# Substitutions in a helical minibinder against YajD

A phenylalanine on one helix of YajD, a putative bacterial HNH nuclease, marked the target site, with a tyrosine one turn further along. All effects on binding described here were judged from a structure prediction model's assessment of the interface, so structures and outcomes alike were computed, not measured.

Target sequence: MAKYCRQEGCRSLIEKGQYCEDHKRKHKVAKRYYSKNKSFYKTNEWKSVADFIRYRDGYKCTVCGKPVFGRDSQVDHIKPIWLNPNLRLDVNNLRLVCSMCHPKVEYRPLNQNELNLKKNYDPSEYF

Starting minibinder, 83 residues: MSNDQVMLFAFLILRRWRRGKSVPMKKYRKLLRIAKKRKGEARRTIRRLARVVKDARRMSKRTAARRFLRLFLRLARVFRRQQ

A model of the two together, with the target as the first chain:
Amino acid sequence: MAKYCRQEGCRSLIEKGQYCEDHKRKHKVAKRYYSKNKSFYKTNEWKSVADFIRYRDGYKCTVCGKPVFGRDSQVDHIKPIWLNPNLRLDVNNLRLVCSMCHPKVEYRPLNQNELNLKKNYDPSEYF
Amino acid sequence: MSNDQVMLFAFLILRRWRRGKSVPMKKYRKLLRIAKKRKGEARRTIRRLARVVKDARRMSKRTAARRFLRLFLRLARVFRRQQ
């Protein structure tokens, strides 16, 4: 039984799965990017440094000032790992943010050089 | 080392004791090297942190962590006054 691709606005008909081949490929690439640093965030080294940042920043979001706990307590890379992998544990490159502020500081336009660096980033070279 | 890097180094020493692990003597020697690059109350406080590391095997890890924490918090206050 045919059904429509799940991508908003797409009228492609498919027999199985959630997306047509064009949108399946697009979603597969995006999912791979989001998981590139997953192993780094599991390391004891990262967890220790992140706990120090929470202490240093007074358990408050450095952007909006509200107290943060649990899943709302997130440690942000000022320069993202794909841009400066050697700064991934540098306390001067880390700040405490809340879950509302974290996406705001991440979502910004990238210039062509940054797009190329992000595209070519391979975490296995660093960790 | 910046002030924050010194505080991270000390934080990790404290964390080792709180996890029941010993702290190797190379950490004592590094604290002495860090202290030599400081003056005044910061230097004195870092040397006292180093002393706790040196004396740690003559006390429980709980006692070492407690003494180190007090000095760690003092050092944080000292560094804040420099800003």

The starting design could not be placed reliably on YajD, so none of its residues had contacts that could be assigned. Each step applied one or more substitutions to the best design so far.

## Step 1: D4E, Q5L and F72G

Binder Asp4 and Gln5, on helix 1, became glutamate and leucine, while Phe72 on helix 4 became glycine. Together the substitutions lowered predicted affinity. No dependable pose emerged to explain this, although glycine both removes the ring and tends to loosen a helix.

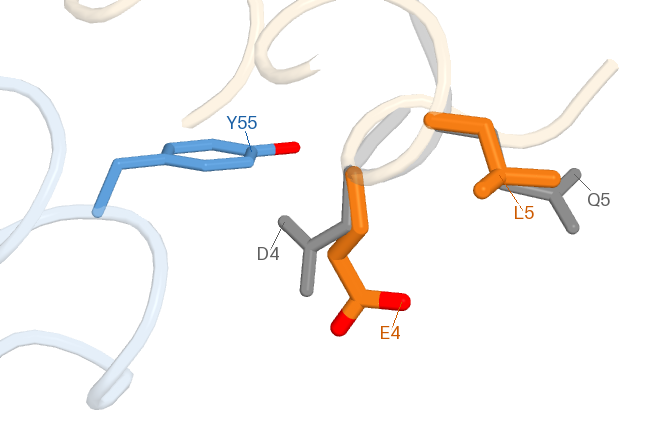
D4E and Q5L with target Tyr55, the old binder overlaid on the new pose; old side chains are gray, new ones orange and target residues blue. Throughout, dashed lines are the polar contacts of just the one model drawn; the discussion ignores those that don't recur across predictions.

## Step 2: D4N, P24S and R47K

Binder Asp4 lost its charge, loop residue Pro24 became the more flexible serine, and Arg47 on helix 3 became lysine. Modelled engagement of the target waned. The binding geometry stayed uncertain, and the loss could not be traced to any one substitution.

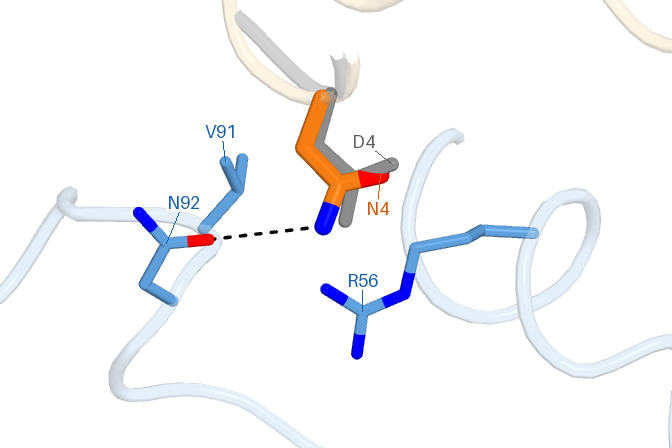
D4N with target Arg56, Val91 and Asn92.

## Step 3: S2Q, D4Y and L12Q

Ser2 in the binder's opening loop became glutamine, while helix 1 received tyrosine for Asp4 and glutamine for Leu12. With these introduced, binding was expected to weaken. An acid and a hydrophobic side chain had both gone, but no reliable contacts showed whether either mattered.

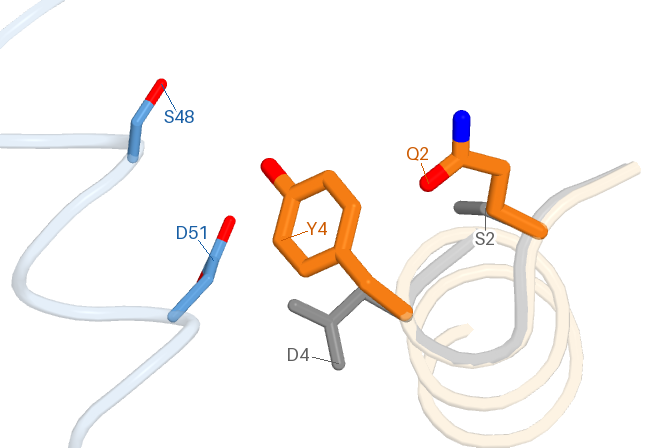
D4Y and S2Q with target Ser48 and Asp51, the old binder overlaid on the new pose.

## Step 4: D4E

Binder Asp4 alone became glutamate, keeping its charge and adding a methylene. The variant's predicted affinity was lower than that of the best design so far. Its placement was unresolved, but the result suggested that negative charge was not the only requirement here, and that side-chain length might matter.

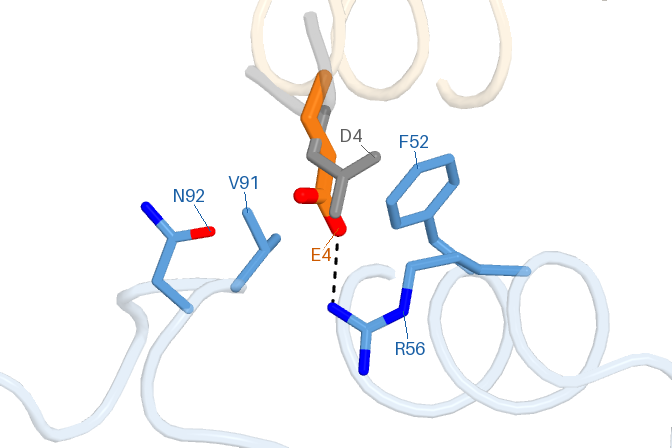
D4E with target Phe52, Arg56, Val91 and Asn92.

## Step 5: F11W

Phe11 on binder helix 1, with no assignable partners, became the larger tryptophan. The substitution left predicted affinity about the same, and the starting design was retained.

Trp11 did take a defined position, lying against target Asp51, Phe52 and Tyr55 and hydrogen bonding to the backbone of target Ser48. An indole offers both a broad face and an NH donor, which plausibly suited this partly aromatic surface. The contacts did not explain why no gain followed.

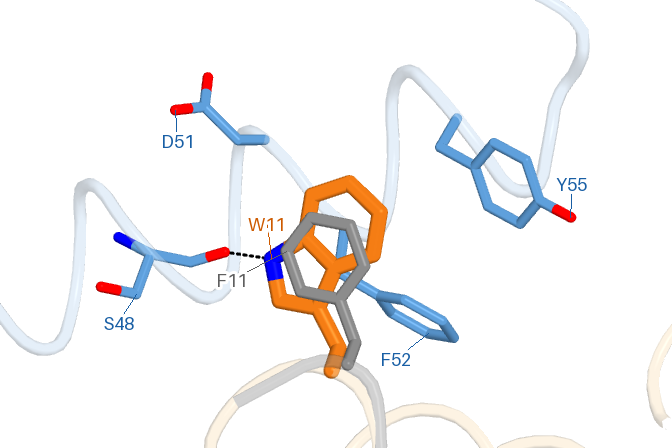
F11W with target Ser48, Asp51, Phe52 and Tyr55.

## Step 6: Q5E, F11V and F72N

Binder Gln5 became an acid, and the rings of Phe11 and Phe72 gave way to valine and asparagine. Computed engagement of YajD declined. Losing aromatic surface from both helix 1 and helix 4 was a possible cause, though there was no trustworthy pose to confirm it.

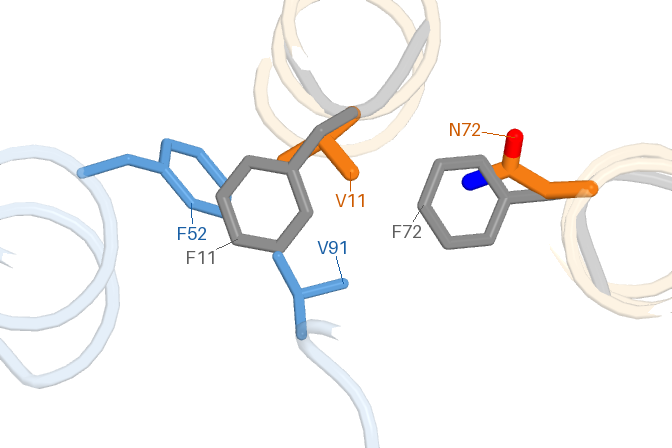
F11V and F72N with target Phe52 and Val91, the old binder overlaid on the new pose.

## Step 7: D4N, L8H and L73M

On binder helix 1, Asp4 became asparagine and Leu8 the more polar histidine; on helix 4, Leu73 became methionine. Once these were introduced, predicted binding weakened. The complex remained ill defined. D4N had now appeared in two losing variants, but always alongside other changes.

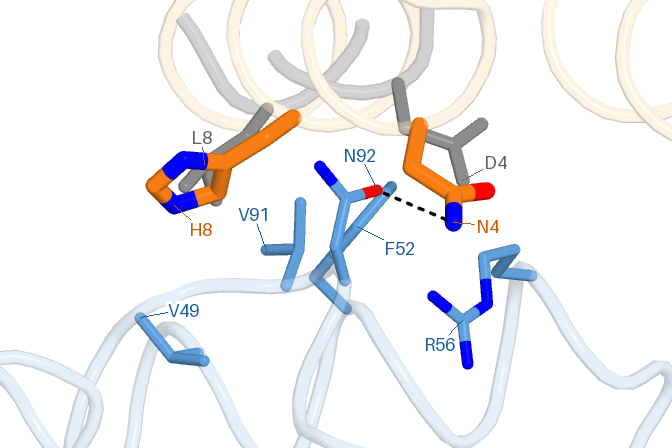
D4N and L8H with target Val49, Phe52, Arg56, Val91 and Asn92.

## Step 8: R15F

Arg15, further along binder helix 1, became phenylalanine. Modelled affinity came out below that of the starting design. No contacts could be established, but a phenyl ring supplies neither the charge nor the hydrogen-bond donors of arginine, and either might have been missed.

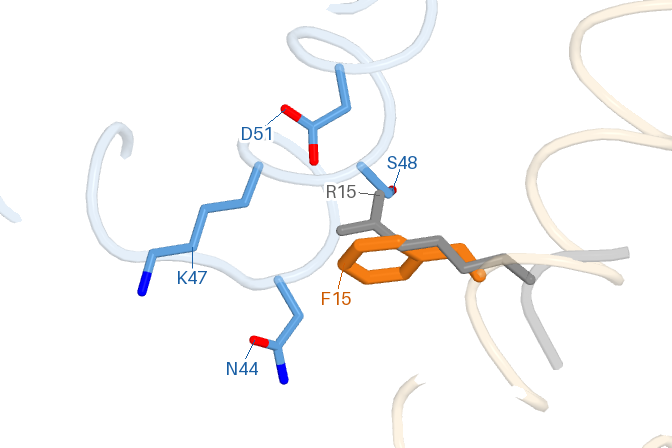
R15F with target Asn44, Lys47, Ser48 and Asp51.

## Step 9: F11L

Binder Phe11 became leucine, which is hydrophobic but has no ring. The substitution compromised predicted affinity and gave no settled pose. Since tryptophan had been tolerated, the position seemed to prefer a large, flat side chain.

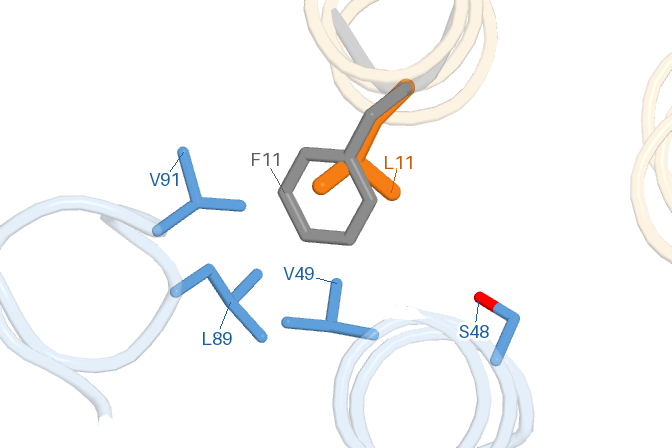
F11L with target Ser48, Val49, Leu89 and Val91, the old binder overlaid on the new pose.

## Step 10: L8I

Leu8 on binder helix 1 was exchanged for its isomer, isoleucine. Engagement of the target fell in the model, and the placement stayed doubtful. With size and hydrophobicity nearly unchanged, shape was the likelier cause, as isoleucine carries its branch closer to the backbone.

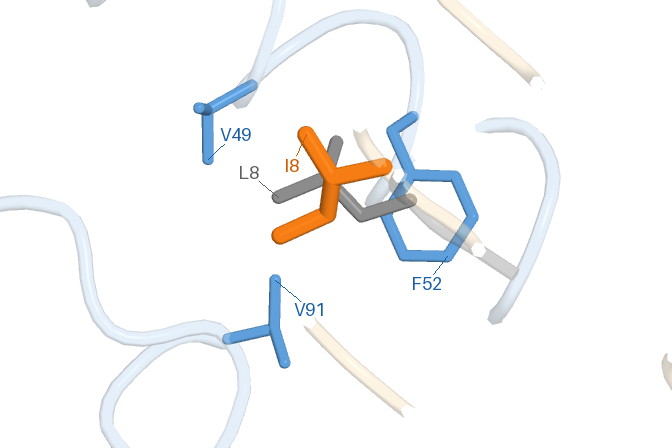
L8I with target Val49, Phe52 and Val91.

## Step 11: F11I

Isoleucine replaced binder Phe11. With this change, binding was predicted to weaken. There were no dependable contacts to inspect, but the agreement with F11L strengthened the inference that an aliphatic side chain could not stand in for the ring.

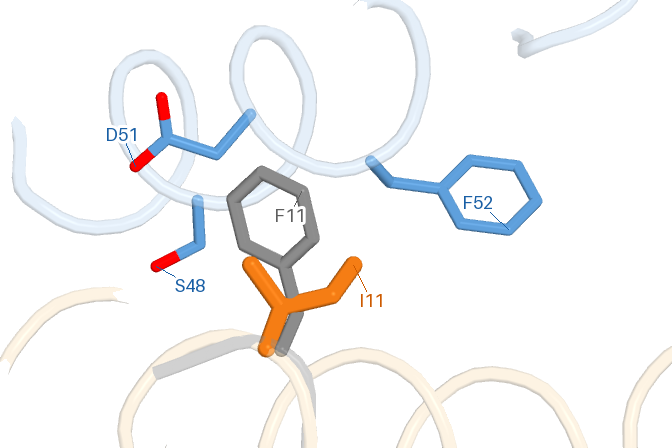
F11I with target Ser48, Asp51 and Phe52, the old binder overlaid on the new pose.

## Step 12: D4E, Q5H and F11I

Binder helix 1 took glutamate for Asp4, histidine for Gln5 and isoleucine for Phe11. The variant's computed affinity was lower than that of the best design so far, and its pose was uncertain. D4E and F11I had each been unfavorable alone, so the result said little about histidine.

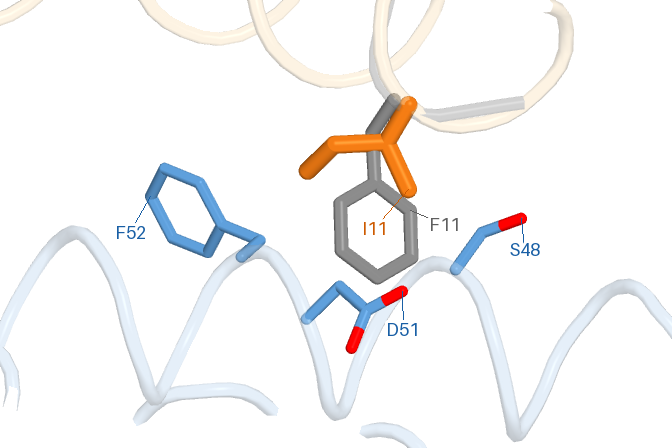
F11I with target Ser48, Asp51 and Phe52, the old binder superposed on the new pose.

## Step 13: L12F

Leu12 on binder helix 1 grew to phenylalanine. This substitution reduced predicted affinity. The ring may have been too bulky or rigid for the position, but without a credible pose the cause remained open.

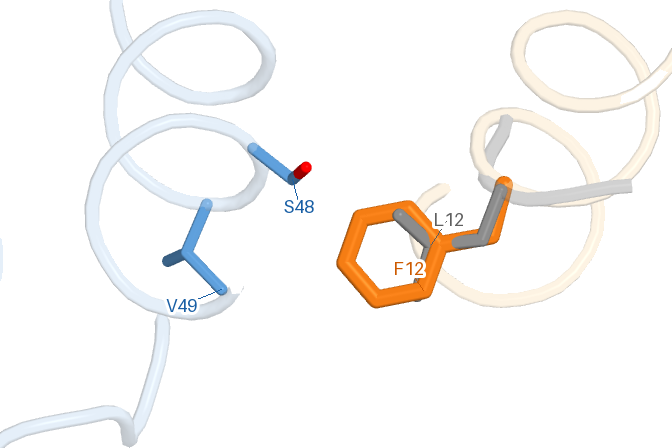
L12F with target Ser48 and Val49.

## Step 14: Q5L, L8N and F11E

Binder Gln5 became hydrophobic leucine, while Leu8 and Phe11 became asparagine and glutamate. Predicted engagement waned, with no clear docking arrangement. These positions share one face of helix 1, and reversing its pattern of polar and nonpolar groups may have spoiled a potential binding surface.

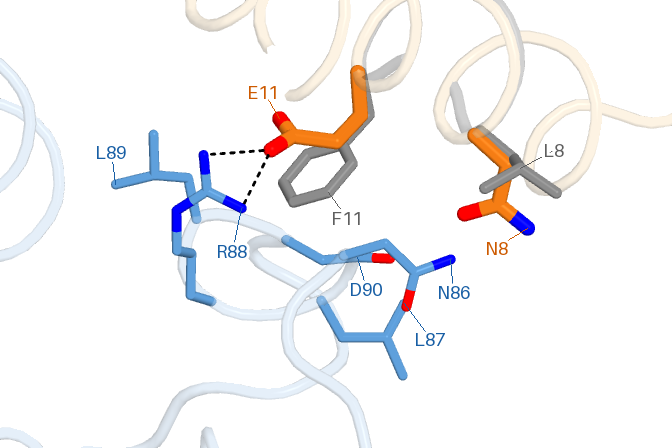
F11E and L8N with target Asn86, Leu87, Arg88, Leu89 and Asp90, the old binder overlaid on the new pose.

## Step 15: D4E, F11R and L12A

Binder Asp4 became glutamate, Phe11 arginine and Leu12 alanine. With all three in place, binding was expected to weaken, leaving the starting design as the best so far. Contacts could not be assigned; the longer acid or the loss of hydrophobic surface could have contributed.

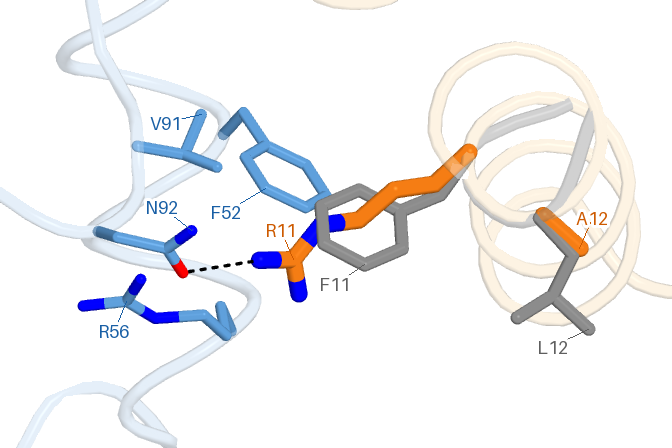
F11R and L12A with target Phe52, Arg56, Val91 and Asn92, the old binder overlaid on the new pose.

## Step 16: L8F

Binder Leu8, which had no established partners, became phenylalanine. The variant's predicted affinity was higher than that of the starting design, and L8F was carried forward.

In the resulting pose, Phe8 rested against Ser48, Val49 and Phe52 on the target helix and Val91 on a target loop. The ring probably spanned this largely hydrophobic patch more fully than leucine or isoleucine could. The same exchange at binder position 12 had been unfavorable, so the benefit appeared to depend on where the ring sat.

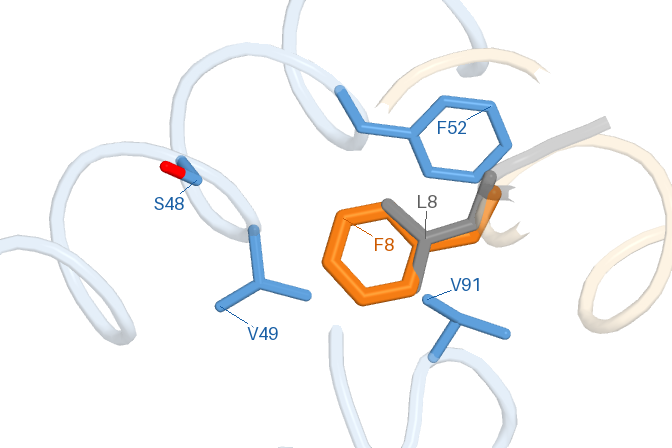
L8F with target Ser48, Val49, Phe52 and Val91.

## Step 17: Q5N, M7K and L12T

In the L8F binder, Gln5 became asparagine, Met7 lysine and Leu12 threonine. Gln5 had hydrogen bonded to target Asp90 and leaned on target Val91. Met7 had lain against target Phe52, while Leu12 only grazed target Ser48.

Modelled engagement dropped sharply, and the substitutions were discarded. The variant had no reliable pose despite keeping Phe8. The shorter amide may have fallen short of the target loop, and lysine would have brought a charge beside the target's phenyl ring, but these effects were not separated from that of threonine.

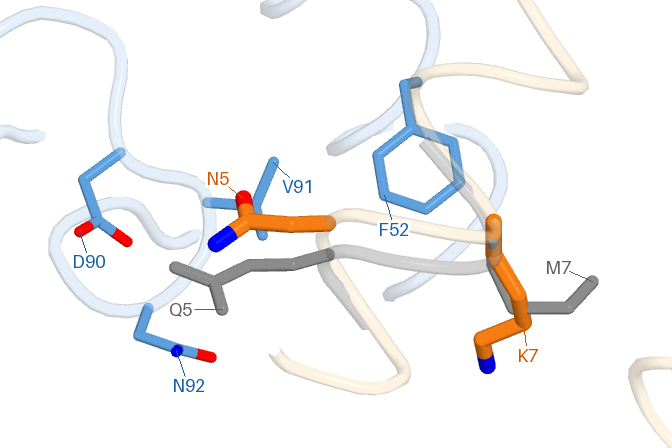
Q5N and M7K with target Phe52, Asp90, Val91 and Asn92.

## Step 18: K37G, A64P and A76D

Lys37 on binder helix 2 became glycine, and Ala64 and Ala76 on helix 4 became proline and aspartate. The first two had made no consistent contact with YajD, and Ala76 had only brushed target Tyr55. With these introduced, predicted binding improved greatly, and all three were carried forward with L8F.

Binder Asp76 now hydrogen bonded to target Tyr55, and binder Arg80 gained a hydrogen bond to the backbone of target Arg56. A carboxylate can accept a bond from a tyrosine hydroxyl, as alanine's methyl cannot, which offered a plausible explanation. Gly37 and Pro64 still lacked steady target contacts but might have shifted the binder's helices, so A76D could not be given sole credit.

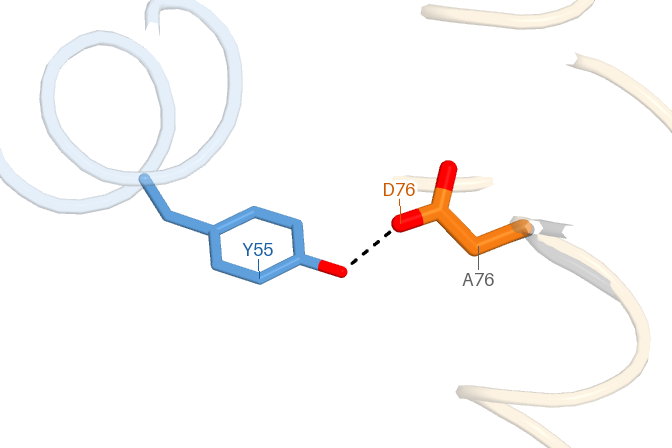
A76D with target Tyr55.

## Step 19: Q5H, F11R and R15H

Binder Gln5 and Arg15 became histidines, and Phe11 became arginine. Gln5 had kept its contacts with target Asp90 and Val91, and Phe11 had covered target Asp51 and Phe52. Arg15 had formed a salt bridge with target Asp51 while touching and hydrogen bonding to target Ser48.

The variant's predicted affinity was far below that of the best design so far, and it was set aside. It could no longer be placed with confidence. Histidine is shorter than arginine and mostly neutral, so it probably could not keep the salt bridge, while Arg11 replaced a packing ring with a charge. The share of each substitution was unknown.

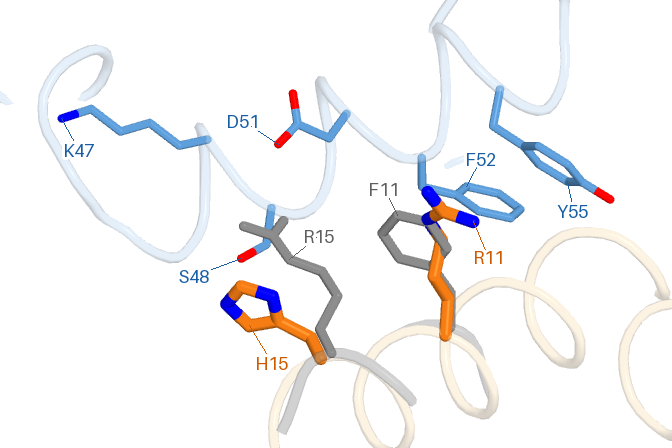
F11R and R15H with target Lys47, Ser48, Asp51, Phe52 and Tyr55, the variant overlaid on the earlier design's pose.

## The final design: L8F, K37G, A64P and A76D

The best design overall came from step 18. It had a confidently modelled interface and was predicted to bind far better than the start.

Final sequence: MSNDQVMFFAFLILRRWRRGKSVPMKKYRKLLRIAKGRKGEARRTIRRLARVVKDARRMSKRTPARRFLRLFLRLDRVFRRQQ

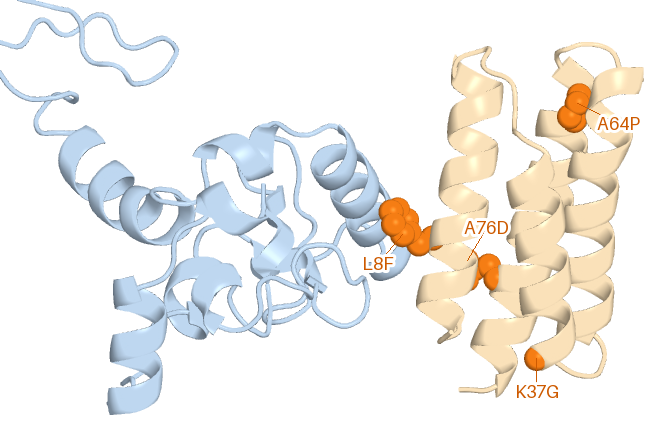
The whole final complex, with the target pale blue, the binder pale orange and the side chains that differ from the start as orange spheres.

## What YajD wanted from a binder

The predictions favored a hydrophobic face on binder helix 1, with Met7, Phe8 and Phe11 gathered around target Phe52. Phenylalanine at position 8, which also reached target Val49 and Val91, was the only substitution to help on its own. Position 11 did best with an aromatic ring, either phenylalanine or tryptophan.

Polar contacts flanked this core in the favored design. At one end, binder Ser2 and Gln5 hydrogen bonded to target Asn92 and Asp90 respectively, and the short acid of binder Asp4 paired with target Arg56. At the other, the long, positive side chain of binder Arg15 reached target Ser48 and Asp51. Helix 4 extended the interface: binder Phe72 and Asp76 offered target Tyr55 a ring and a hydrogen-bond partner, while binder Arg80 bonded to the backbone of target Arg56. These helix 4 positions were never varied alone.

The predictions argued against lengthening binder Asp4 to glutamate, and against isoleucine at position 8, aliphatic residues at 11, and phenylalanine at 12 or 15. Once an interface had formed, they strongly disfavored both sets of substitutions that altered the polar contacts of helix 1 while placing a positive charge at position 7 or 11, beside target Phe52.